The target is the sulfur carrier protein ThiS from Formicincola oecophyllae.

Target sequence: MPQRAETAPEAGGGHFILNGERYALPLGKAPLSLAQVLEALSVEPYQVATAHNGQFIPQGARKARMVRAGDRVEVIAPMQGG

Starting antibody Fv, numbered sequentially along each chain: VH: QVQLVQSGAEVKKPGSSVKVSCKASGGSLSDDLISWVRQAPGQGLEWMGWIVPDIRITNYAQKFQGRVIITADESSNTAYMELNSLKSEDTAVYYCAKEDPEEVSGDSGSEYTFDMIWGQGTMVTVSS VL: DIVLTQTPLSLPVSLGDQASISCRSSQSLLLSDGNNLLHWYLQKPGQSPKLLIYKASNRASGVPDRFSGSGSGTDFTLKISRVEAEDLGVYFCSQTLRFTHQTFGAGTKLELK

Predicted structure:
Amino acid sequence: MPQRAETAPEAGGGHFILNGERYALPLGKAPLSLAQVLEALSVEPYQVATAHNGQFIPQGARKARMVRAGDRVEVIAPMQGG
Amino acid sequence: QVQLVQSGAEVKKPGSSVKVSCKASGGSLSDDLISWVRQAPGQGLEWMGWIVPDIRITNYAQKFQGRVIITADESSNTAYMELNSLKSEDTAVYYCAKEDPEEVSGDSGSEYTFDMIWGQGTMVTVSS
Amino acid sequence: DIVLTQTPLSLPVSLGDQASISCRSSQSLLLSDGNNLLHWYLQKPGQSPKLLIYKASNRASGVPDRFSGSGSGTDFTLKISRVEAEDLGVYFCSQTLRFTHQTFGAGTKLELK
């Protein structure tokens, strides 16, 4: 599961909102595509549904979808019993 | 243009189950998220859950957790919503819906419309 | 959950009247990009809901310019400059800020006096 941004260094790219909580953007890599955000979070891309700023983003569109400071991202993993 | 066509009306007894189908035509469900929403007579809209058909990830509203099963069959381009242990208060019109955003010109990044395509609705009546 | 509170719940009008419907959100729907994730639907009798206004103020395709949306943050308004017979029905606001927990207002029934 992705970590919360709490004591991370504040230098560089700012933060985004992941599942309602603040997360630091990696230094020197902002803005990132949604695909790169998932990679940075060690999330398997075929195992999650994603939304960016309220819009569902299918897997094939993640590479083109840029996440900037202040943006909202939702990442939904399976909840047993689908 | 994509259309969502739902199965026909059903009359069910309490305690039974219903499975409503939602078939896409004019496009594929493979890049979509399909939501299910119901509306009891004279009442507002109530979100039930959604599925991402190509990877079969679901998310259910807490109220329906344990009673609803949302599935999809990509080969038939059809999503399904099954509601178990039916009660009279489950009498409602059940809708499937999907987002249909369109990219529009933007400054530094693409801007998107928000739009929804709704199925025609399936009336499910639960009566003794 | 984000609660959307619509007022009024019933709005009797005469044809040609101006109508105004309010939607208040328990949380701000404003994003850092300036967009508000608040949408308006009309459900005419016997029909599926149909999108009228997206992102607070943008008319959906084919929606007449007598419909307008405004507001930001927590307070939003849908206005109809001159009500026509085809505008009768129930109006819902909805939010997509929490994509995993979509919510709708209770609805406002626009009906003839």
């Amino acid at each position: 599961m992705p970590q919360r941004a709490e004591t991370a260094p504040e230098a560089g790219g700012g933060h985004f909102i992941l599942n309602g909580e603040r997360y630091a953007l990696p230094l020197g890599k902002a803005p990132l595509s949604l695909a790169q955000v998932l990679e940075a979070l060690s999330v398997e891309p075929y195992q999650v549904a994603t939304a960016h700023n309220g819009q569902f983003i299918p897997q094939g569109a993640r590479k083109a979808r840029m996440v900037r400071a202040g943006d909202r991202v939702e990442v939904i993993a399976p909840m047993q019993g689908g | 243009q994509v259309q969502l066509v739902q199965s026909g009306a059903e009359v069910k007894k309490p305690g039974s189950s219903v499975k409503v189908s939602c078939k896409a035509s004019g496009g594929s469900l493979s890049d979509d998220l399909i939501s299910w929403v119901r509306q009891a007579p004279g009442q507002g809209l109530e979100w039930m859950g959604w599925i991402v058909p190509d990877i079969r990830i679901t998310n259910y509203a807490q109220k329906f957790q344990g009673r609803v099963i949302i599935t999809a069959d990509e080969s038939s381009n059809t999503a399904y919503m099954e509601l178990n242990s039916l009660k009279s208060e489950d009498t409602a019109v059940y809708y499937c819906a999907k987002e249909d955003p369109e990219e529009v010109s933007g400054d530094s990044g693409s801007e998107y419309t928000f739009d929804m395509i709704w199925g025609q609705g399936t009336m499910v009546t639960v009566s003794s | 959950d984000i609660v959307l509170t619509q007022t009024p719940l019933s709005l009797p009008v005469s044809l040609g009247d101006q109508a105004s419907i309010s939607c208040r959100s328990s949380q701000s729907l404003l994003l850092s990009d300036g967009n508000n994730l608040l949408h308006w639907y009309l459900q005419k009798p016997g029909q599926s809901p149909k999108l009228l206004i997206y992102k607070a103020s943008n008319r959906a395709s084919g929606v007449p310019d007598r419909f307008s949306g405004s507001g930001s943050g927590t307070d939003f308004t849908l206005k109809i400059s001159r009500v026509e017979a085809e505008d009768l029905g129930v109006y819902f606001c909805s939010q997509t800020l929490r994509f995993t927990h979509q919510t709708f207002g209770a609805g406002t029934k626009l009906e003839l006096k």

Every structure and every verdict on binding here comes from computation, and none from experiment.

## Design 1: VL Leu31

Changing VL leucine 31 to histidine makes predicted binding far weaker. In the starting design, this CDR-L1 leucine rests against target Asn53 and Arg72. With histidine, the model cannot place the antibody reliably, so there are no new contacts to inspect. A polar, rigid ring may be a poor replacement for an aliphatic side chain here. The starting design remains the incumbent, the best design so far.

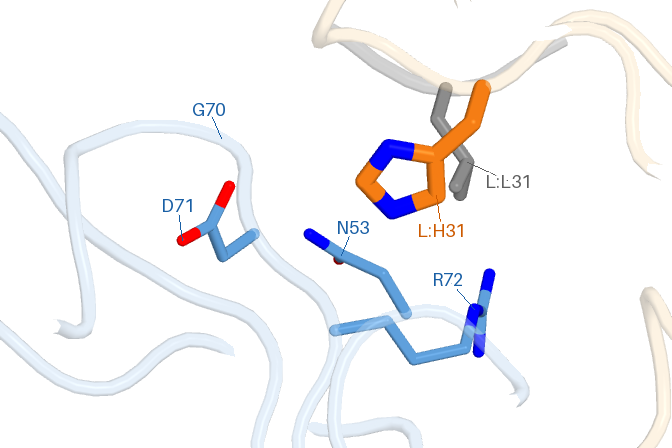
VL leucine 31 to histidine, with the old side chain in gray, the new one in orange, and target Asn53, Gly70, Asp71 and Arg72 in blue. Throughout, dashed lines are the polar contacts of just the one model drawn; some don't hold up in repeat predictions, and the text doesn't count them.

## Design 2: VH Asp32

The substitution of VH aspartate 32 to methionine gives a better predicted binder. Both side chains, in CDR-H1, only graze target Phe56, so the contacts do not explain the gain. One possibility is that a neutral, hydrophobic residue is easier than a carboxylate to shield from water near an aromatic ring. This design becomes the incumbent, and VH Met32 is carried forward.

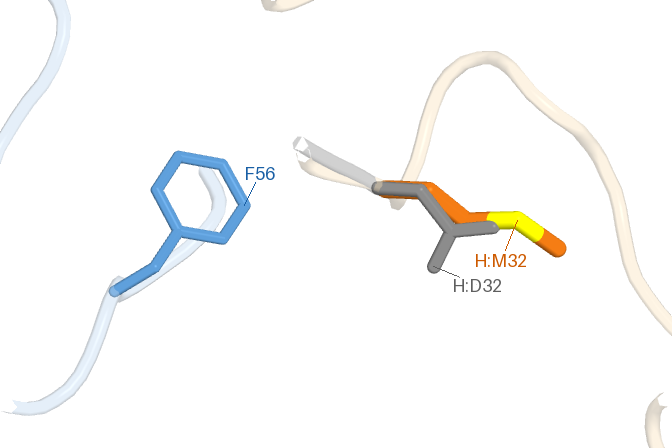
VH aspartate 32 to methionine, beside target Phe56.

## Design 3: VL Phe99

With VL phenylalanine 99 changed to aspartate, the design is far inferior by the score. In the incumbent, this CDR-L3 residue lies against target Ala49, Ala51, Phe56, Glu74 and Ile76, and its backbone forms a hydrogen bond to Glu74. Aspartate keeps only the Ala51 contact. It probably suffers both from placing a charge on a largely nonpolar patch and from bringing that charge near the target's acidic Glu74.

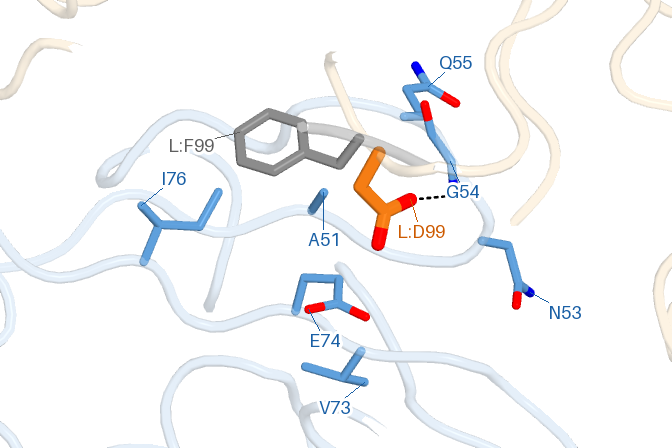
VL phenylalanine 99 to aspartate, with target Ala51, Gly54, Glu74 and Ile76.

## Design 4: VL Leu37

Taking VL leucine 37 to serine leaves predicted binding about the same. The CDR-L1 leucine only brushes target Asn53 and Gly54, and serine makes no lasting contact. Elsewhere, VH Ile57 reaches target Ala49, and VH Thr113 and Phe114 engage target Gln55, while VL Leu31 loses target Arg72. The leucine at position 37 appears to contribute little, but replacing it brings no advantage, and the incumbent stays.

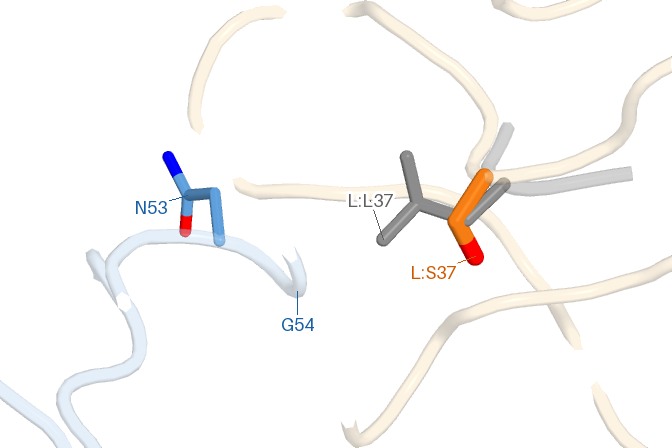
VL leucine 37 to serine, near target Asn53 and Gly54.

## Design 5: VL Phe99

Changing VL phenylalanine 99 to tyrosine yields a poorer predicted binder. Tyrosine preserves the backbone hydrogen bond to target Glu74 and the contacts with Ala51 and Phe56. Its other packing moves from target Ala49, Glu74 and Ile76 to Gly54 and Gln55, and several contacts elsewhere are gained or lost. The added hydroxyl may steer the ring away from the nonpolar strand surface.

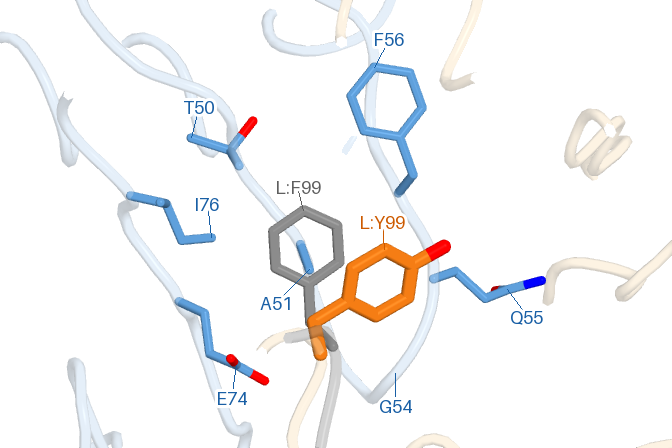
VL phenylalanine 99 to tyrosine, with target Ala51, Gly54, Gln55, Phe56, Glu74 and Ile76.

## Design 6: VH Pro101

The substitution of VH proline 101 to glutamine is level with the incumbent by the score. Like the CDR-H3 proline, glutamine sits against target Gln55, and it adds hydrogen bonds to target Arg65 and the backbone of Phe56. Other binder residues also gain contacts with target Gln55. Polar groups must give up water to pair with each other, which may be why these additions bring no net gain. Proline is retained.

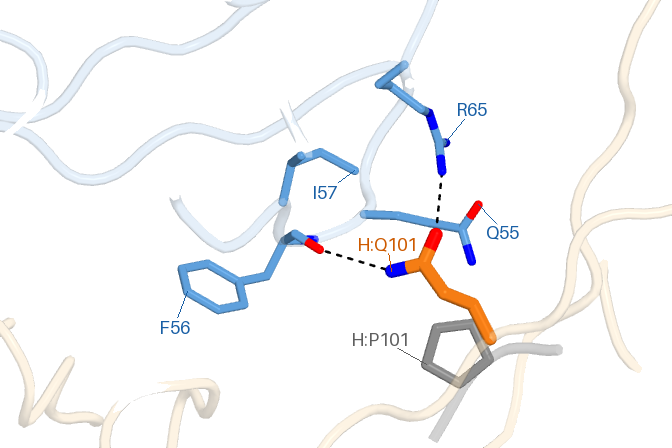
VH proline 101 to glutamine, with target Gln55, Phe56, Ile57 and Arg65.

## Design 7: VL Phe99

When VL phenylalanine 99 changes to serine, the antibody is far less likely to bind, by the model. Serine keeps the backbone hydrogen bond to target Glu74 and adds another through its side chain. However, its only packing partner is target Gly54, leaving the patch around Ala51 and Ile76 without the ring's cover. The extra hydrogen bond seems unable to repay that loss of hydrophobic contact.

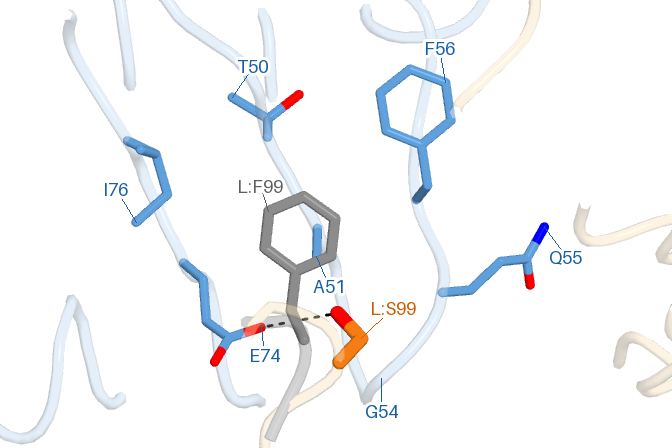
VL phenylalanine 99 to serine, with target Ala51, Gly54, Phe56, Glu74 and Ile76.

## Design 8: VL Thr96

Predicted binding is weaker with VL threonine 96 changed to aspartate. Either residue at this CDR-L3 position makes only marginal contact with target Gly54, so the effect looks indirect. VL Leu97 loses its packing against target Arg72, and VL Thr100 loses target Ile76, although VH Tyr112 and VL Ser32 gain hydrogen bonds to the target backbone. The new charge may disturb how CDR-L3 lies on the strands.

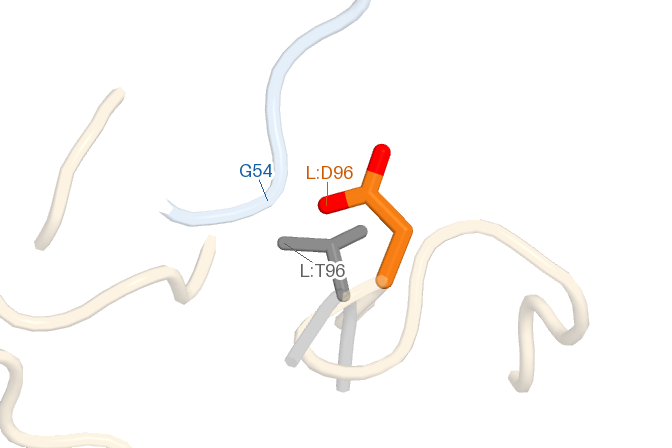
VL threonine 96 to aspartate, next to target Gly54.

## Design 9: VL Leu97

Changing VL leucine 97 to valine produces a design that is inferior by the score. Leucine extends from CDR-L3 to lean on target Arg72, whereas valine merely skims target Gly54, Arg72 and Glu74. Arginine offers a hydrocarbon stem as well as a charged tip, and the shorter, beta-branched valine probably lacks the reach to use it.

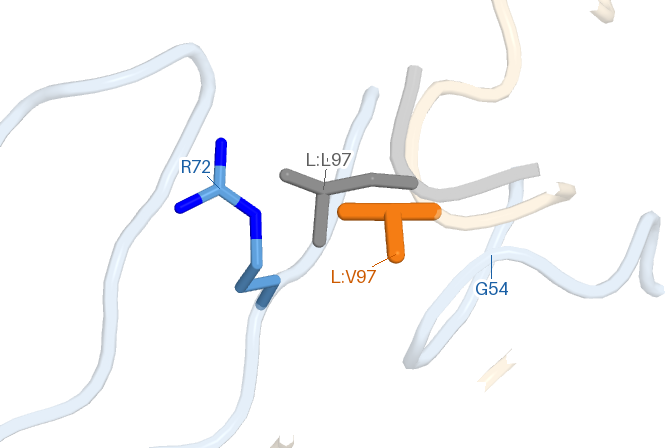
VL leucine 97 to valine, with target Gly54 and Arg72.

## Design 10: VL Leu31

The substitution of VL leucine 31 to phenylalanine gives a far poorer predicted binder. As with histidine, the model finds no dependable bound arrangement to compare with leucine's packing against target Asn53 and Arg72. Since phenylalanine is nonpolar, polarity alone cannot account for both results. Shape is the likelier common cause: the site appears to suit leucine much better than a flat ring.

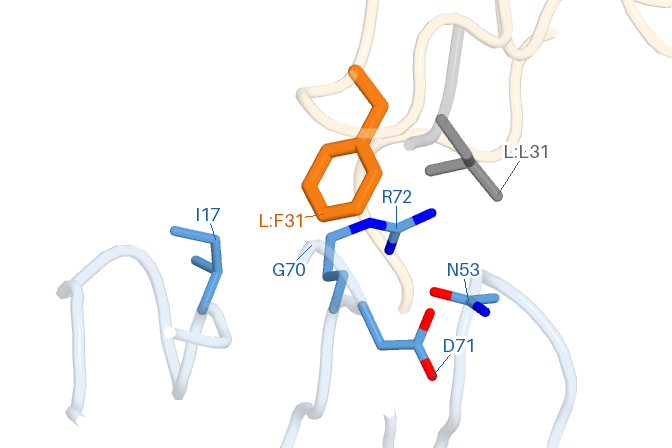
VL leucine 31 to phenylalanine, with target Ile17, Asn53, Gly70, Asp71 and Arg72.

## Design 11: VH Tyr112

With VH tyrosine 112 changed to phenylalanine, predicted binding is essentially unchanged. Both rings lie against target Arg65 from CDR-H3. This suggests that the ring supplies the contact and the hydroxyl adds little. The incumbent keeps its tyrosine.

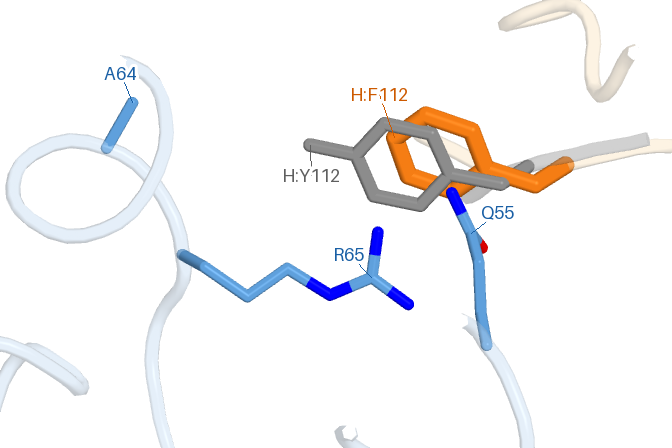
VH tyrosine 112 to phenylalanine, with target Gln55, Ala64 and Arg65.

## Design 12: VH Glu99

Changing VH glutamate 99 to phenylalanine makes the antibody less likely to bind, by the model. The CDR-H3 glutamate forms a hydrogen bond to the backbone of target Phe56, while phenylalanine finds no stable partner. The antibody also shifts on the target: VH Tyr112 loses target Arg65 and VL Phe99 loses target Ile76, though VL Thr100 picks up target Glu74. The lost bond, the added bulk or both may be responsible.

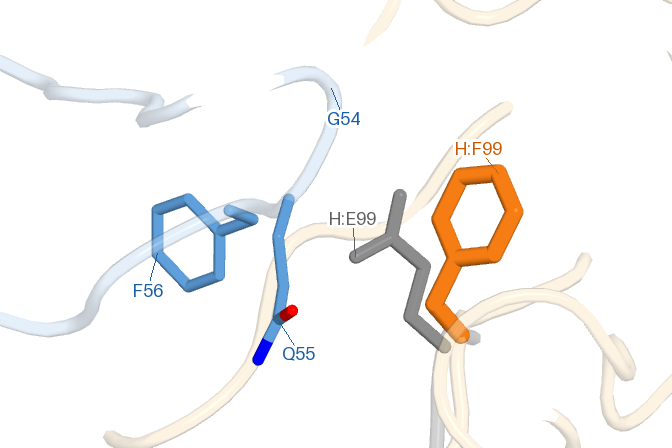
VH glutamate 99 to phenylalanine, with target Gly54, Gln55 and Phe56.

## Design 13: VL Ser32

Taking VL serine 32 to glutamine gives a comparable predicted binder. The CDR-L1 serine touches target Gly70 and forms a hydrogen bond to its backbone. Glutamine keeps the packing without the bond, which suggests that this bond is dispensable. With nothing gained, serine stays.

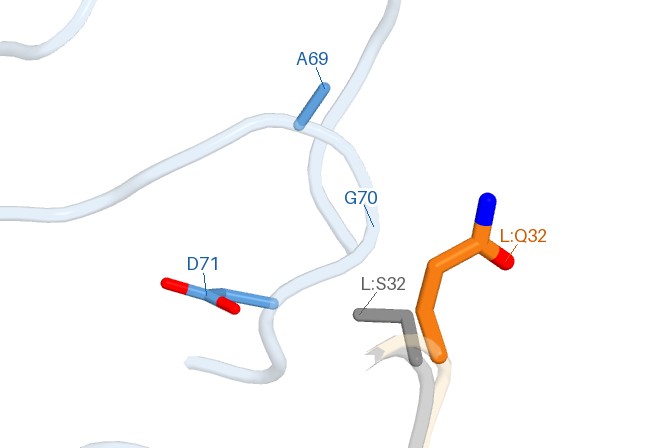
VL serine 32 to glutamine, with target Ala69, Gly70 and Asp71.

## Design 14: VH Asp54

The substitution of VH aspartate 54 to serine weakens predicted binding. Both residues have only glancing contact with target Gln59, so the contacts offer no explanation. Aspartate often stabilizes turns and might help shape CDR-H2, which carries several hydrophobic contact residues, but that is conjecture.

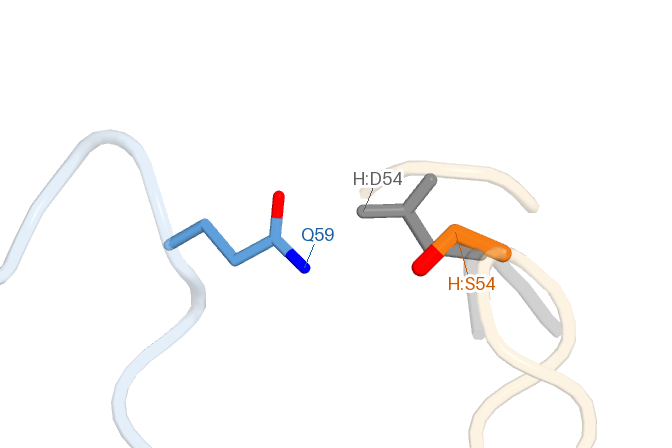
VH aspartate 54 to serine, near target Gln59.

## Design 15: VL Phe99

With VL phenylalanine 99 changed to isoleucine, the design is superior by the score. Isoleucine retains the packing against target Ala51 and Ile76 and the backbone hydrogen bond to Glu74, while giving up the ring's packing against Ala49, Phe56 and Glu74.

Aspartate, serine and tyrosine each introduce a polar group and lose target Ile76, and isoleucine does neither. A nonpolar fit over target Ala51 and Ile76 therefore seems to matter more than breadth of contact, though the contacts alone do not show why isoleucine surpasses phenylalanine. VL Ile99 joins VH Met32 in the new incumbent.

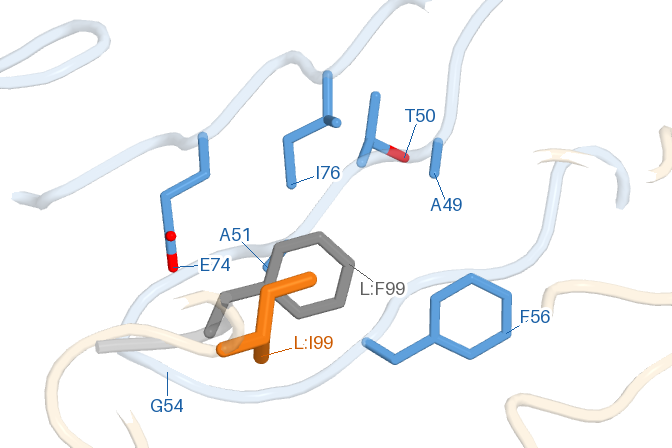
VL phenylalanine 99 to isoleucine, with target Ala49, Ala51, Phe56, Glu74 and Ile76.

## Design 16: VH Asp31

Changing VH aspartate 31 to glutamate leaves the antibody about as likely to bind as the incumbent, by the model. The CDR-H1 aspartate scarcely reaches target Phe56 and Pro58. The longer glutamate settles against target Pro58 and forms a hydrogen bond to the backbone of Gly60, but VH Tyr112 loses its contact with target Gln55. These changes may offset each other, and the substitution is not adopted.

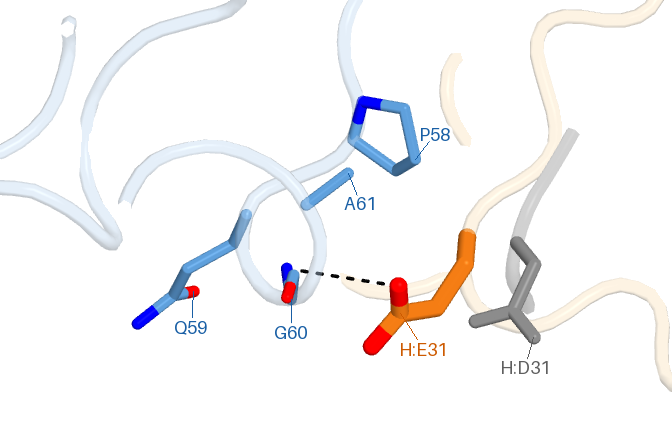
VH aspartate 31 to glutamate, with target Pro58, Gln59, Gly60 and Ala61.

## The final design and what the predictions favor

Design 15 is the best overall, combining VH aspartate 32 to methionine with VL phenylalanine 99 to isoleucine. Its predicted binding is far stronger than that of the starting design, and its interface is modelled with confidence.

Final sequence: VH: QVQLVQSGAEVKKPGSSVKVSCKASGGSLSDMLISWVRQAPGQGLEWMGWIVPDIRITNYAQKFQGRVIITADESSNTAYMELNSLKSEDTAVYYCAKEDPEEVSGDSGSEYTFDMIWGQGTMVTVSS VL: DIVLTQTPLSLPVSLGDQASISCRSSQSLLLSDGNNLLHWYLQKPGQSPKLLIYKASNRASGVPDRFSGSGSGTDFTLKISRVEAEDLGVYFCSQTLRITHQTFGAGTKLELK

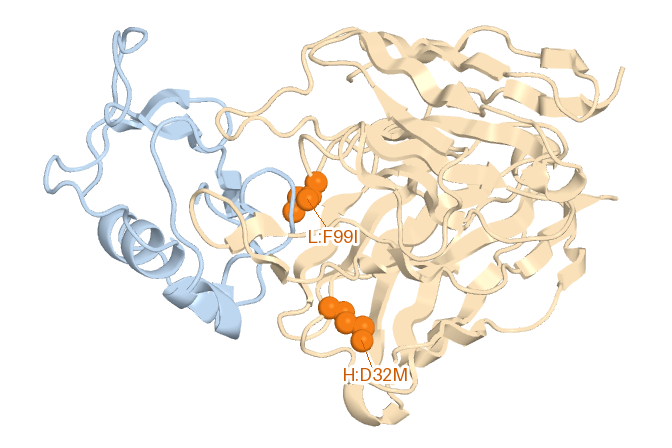
The whole final complex, with the target in pale blue, the binder in pale orange, and the side chains that differ from the start as orange spheres.

The predictions favor a binder that meets ThiS with well-fitted aliphatic side chains, above all from VL. At VL position 99, isoleucine is the best residue tried, covering target Ala51 and Ile76 while its backbone bonds to Glu74. Phenylalanine comes next, tyrosine is poorer, and serine and aspartate are far poorer. Leucine is preferred at VL position 31, against target Asn53 and Arg72, and at VL position 97, against the same arginine.

In VH, the predictions favor glutamate at position 99, bonded to the backbone of target Phe56. They also prefer methionine to aspartate at position 32 and aspartate to serine at position 54, for reasons the contacts leave open. VH Leu33, Trp50, Val52, Ile55 and Ile57 together cover target Tyr46, Val48, Phe56, Ile76 and Pro78, although no design tests their importance. VH positions 31, 101 and 112 and VL positions 32 and 37 each tolerate the substitution tried.

The changes to avoid, by the model, are rings at VL position 31, polar groups at VL position 99, a shorter side chain at VL position 97, a negative charge at VL position 96 and a bulky aromatic at VH position 99. No design that adds hydrogen bonds improves predicted binding, so the predictions favor refining the nonpolar fit over adding polar contacts.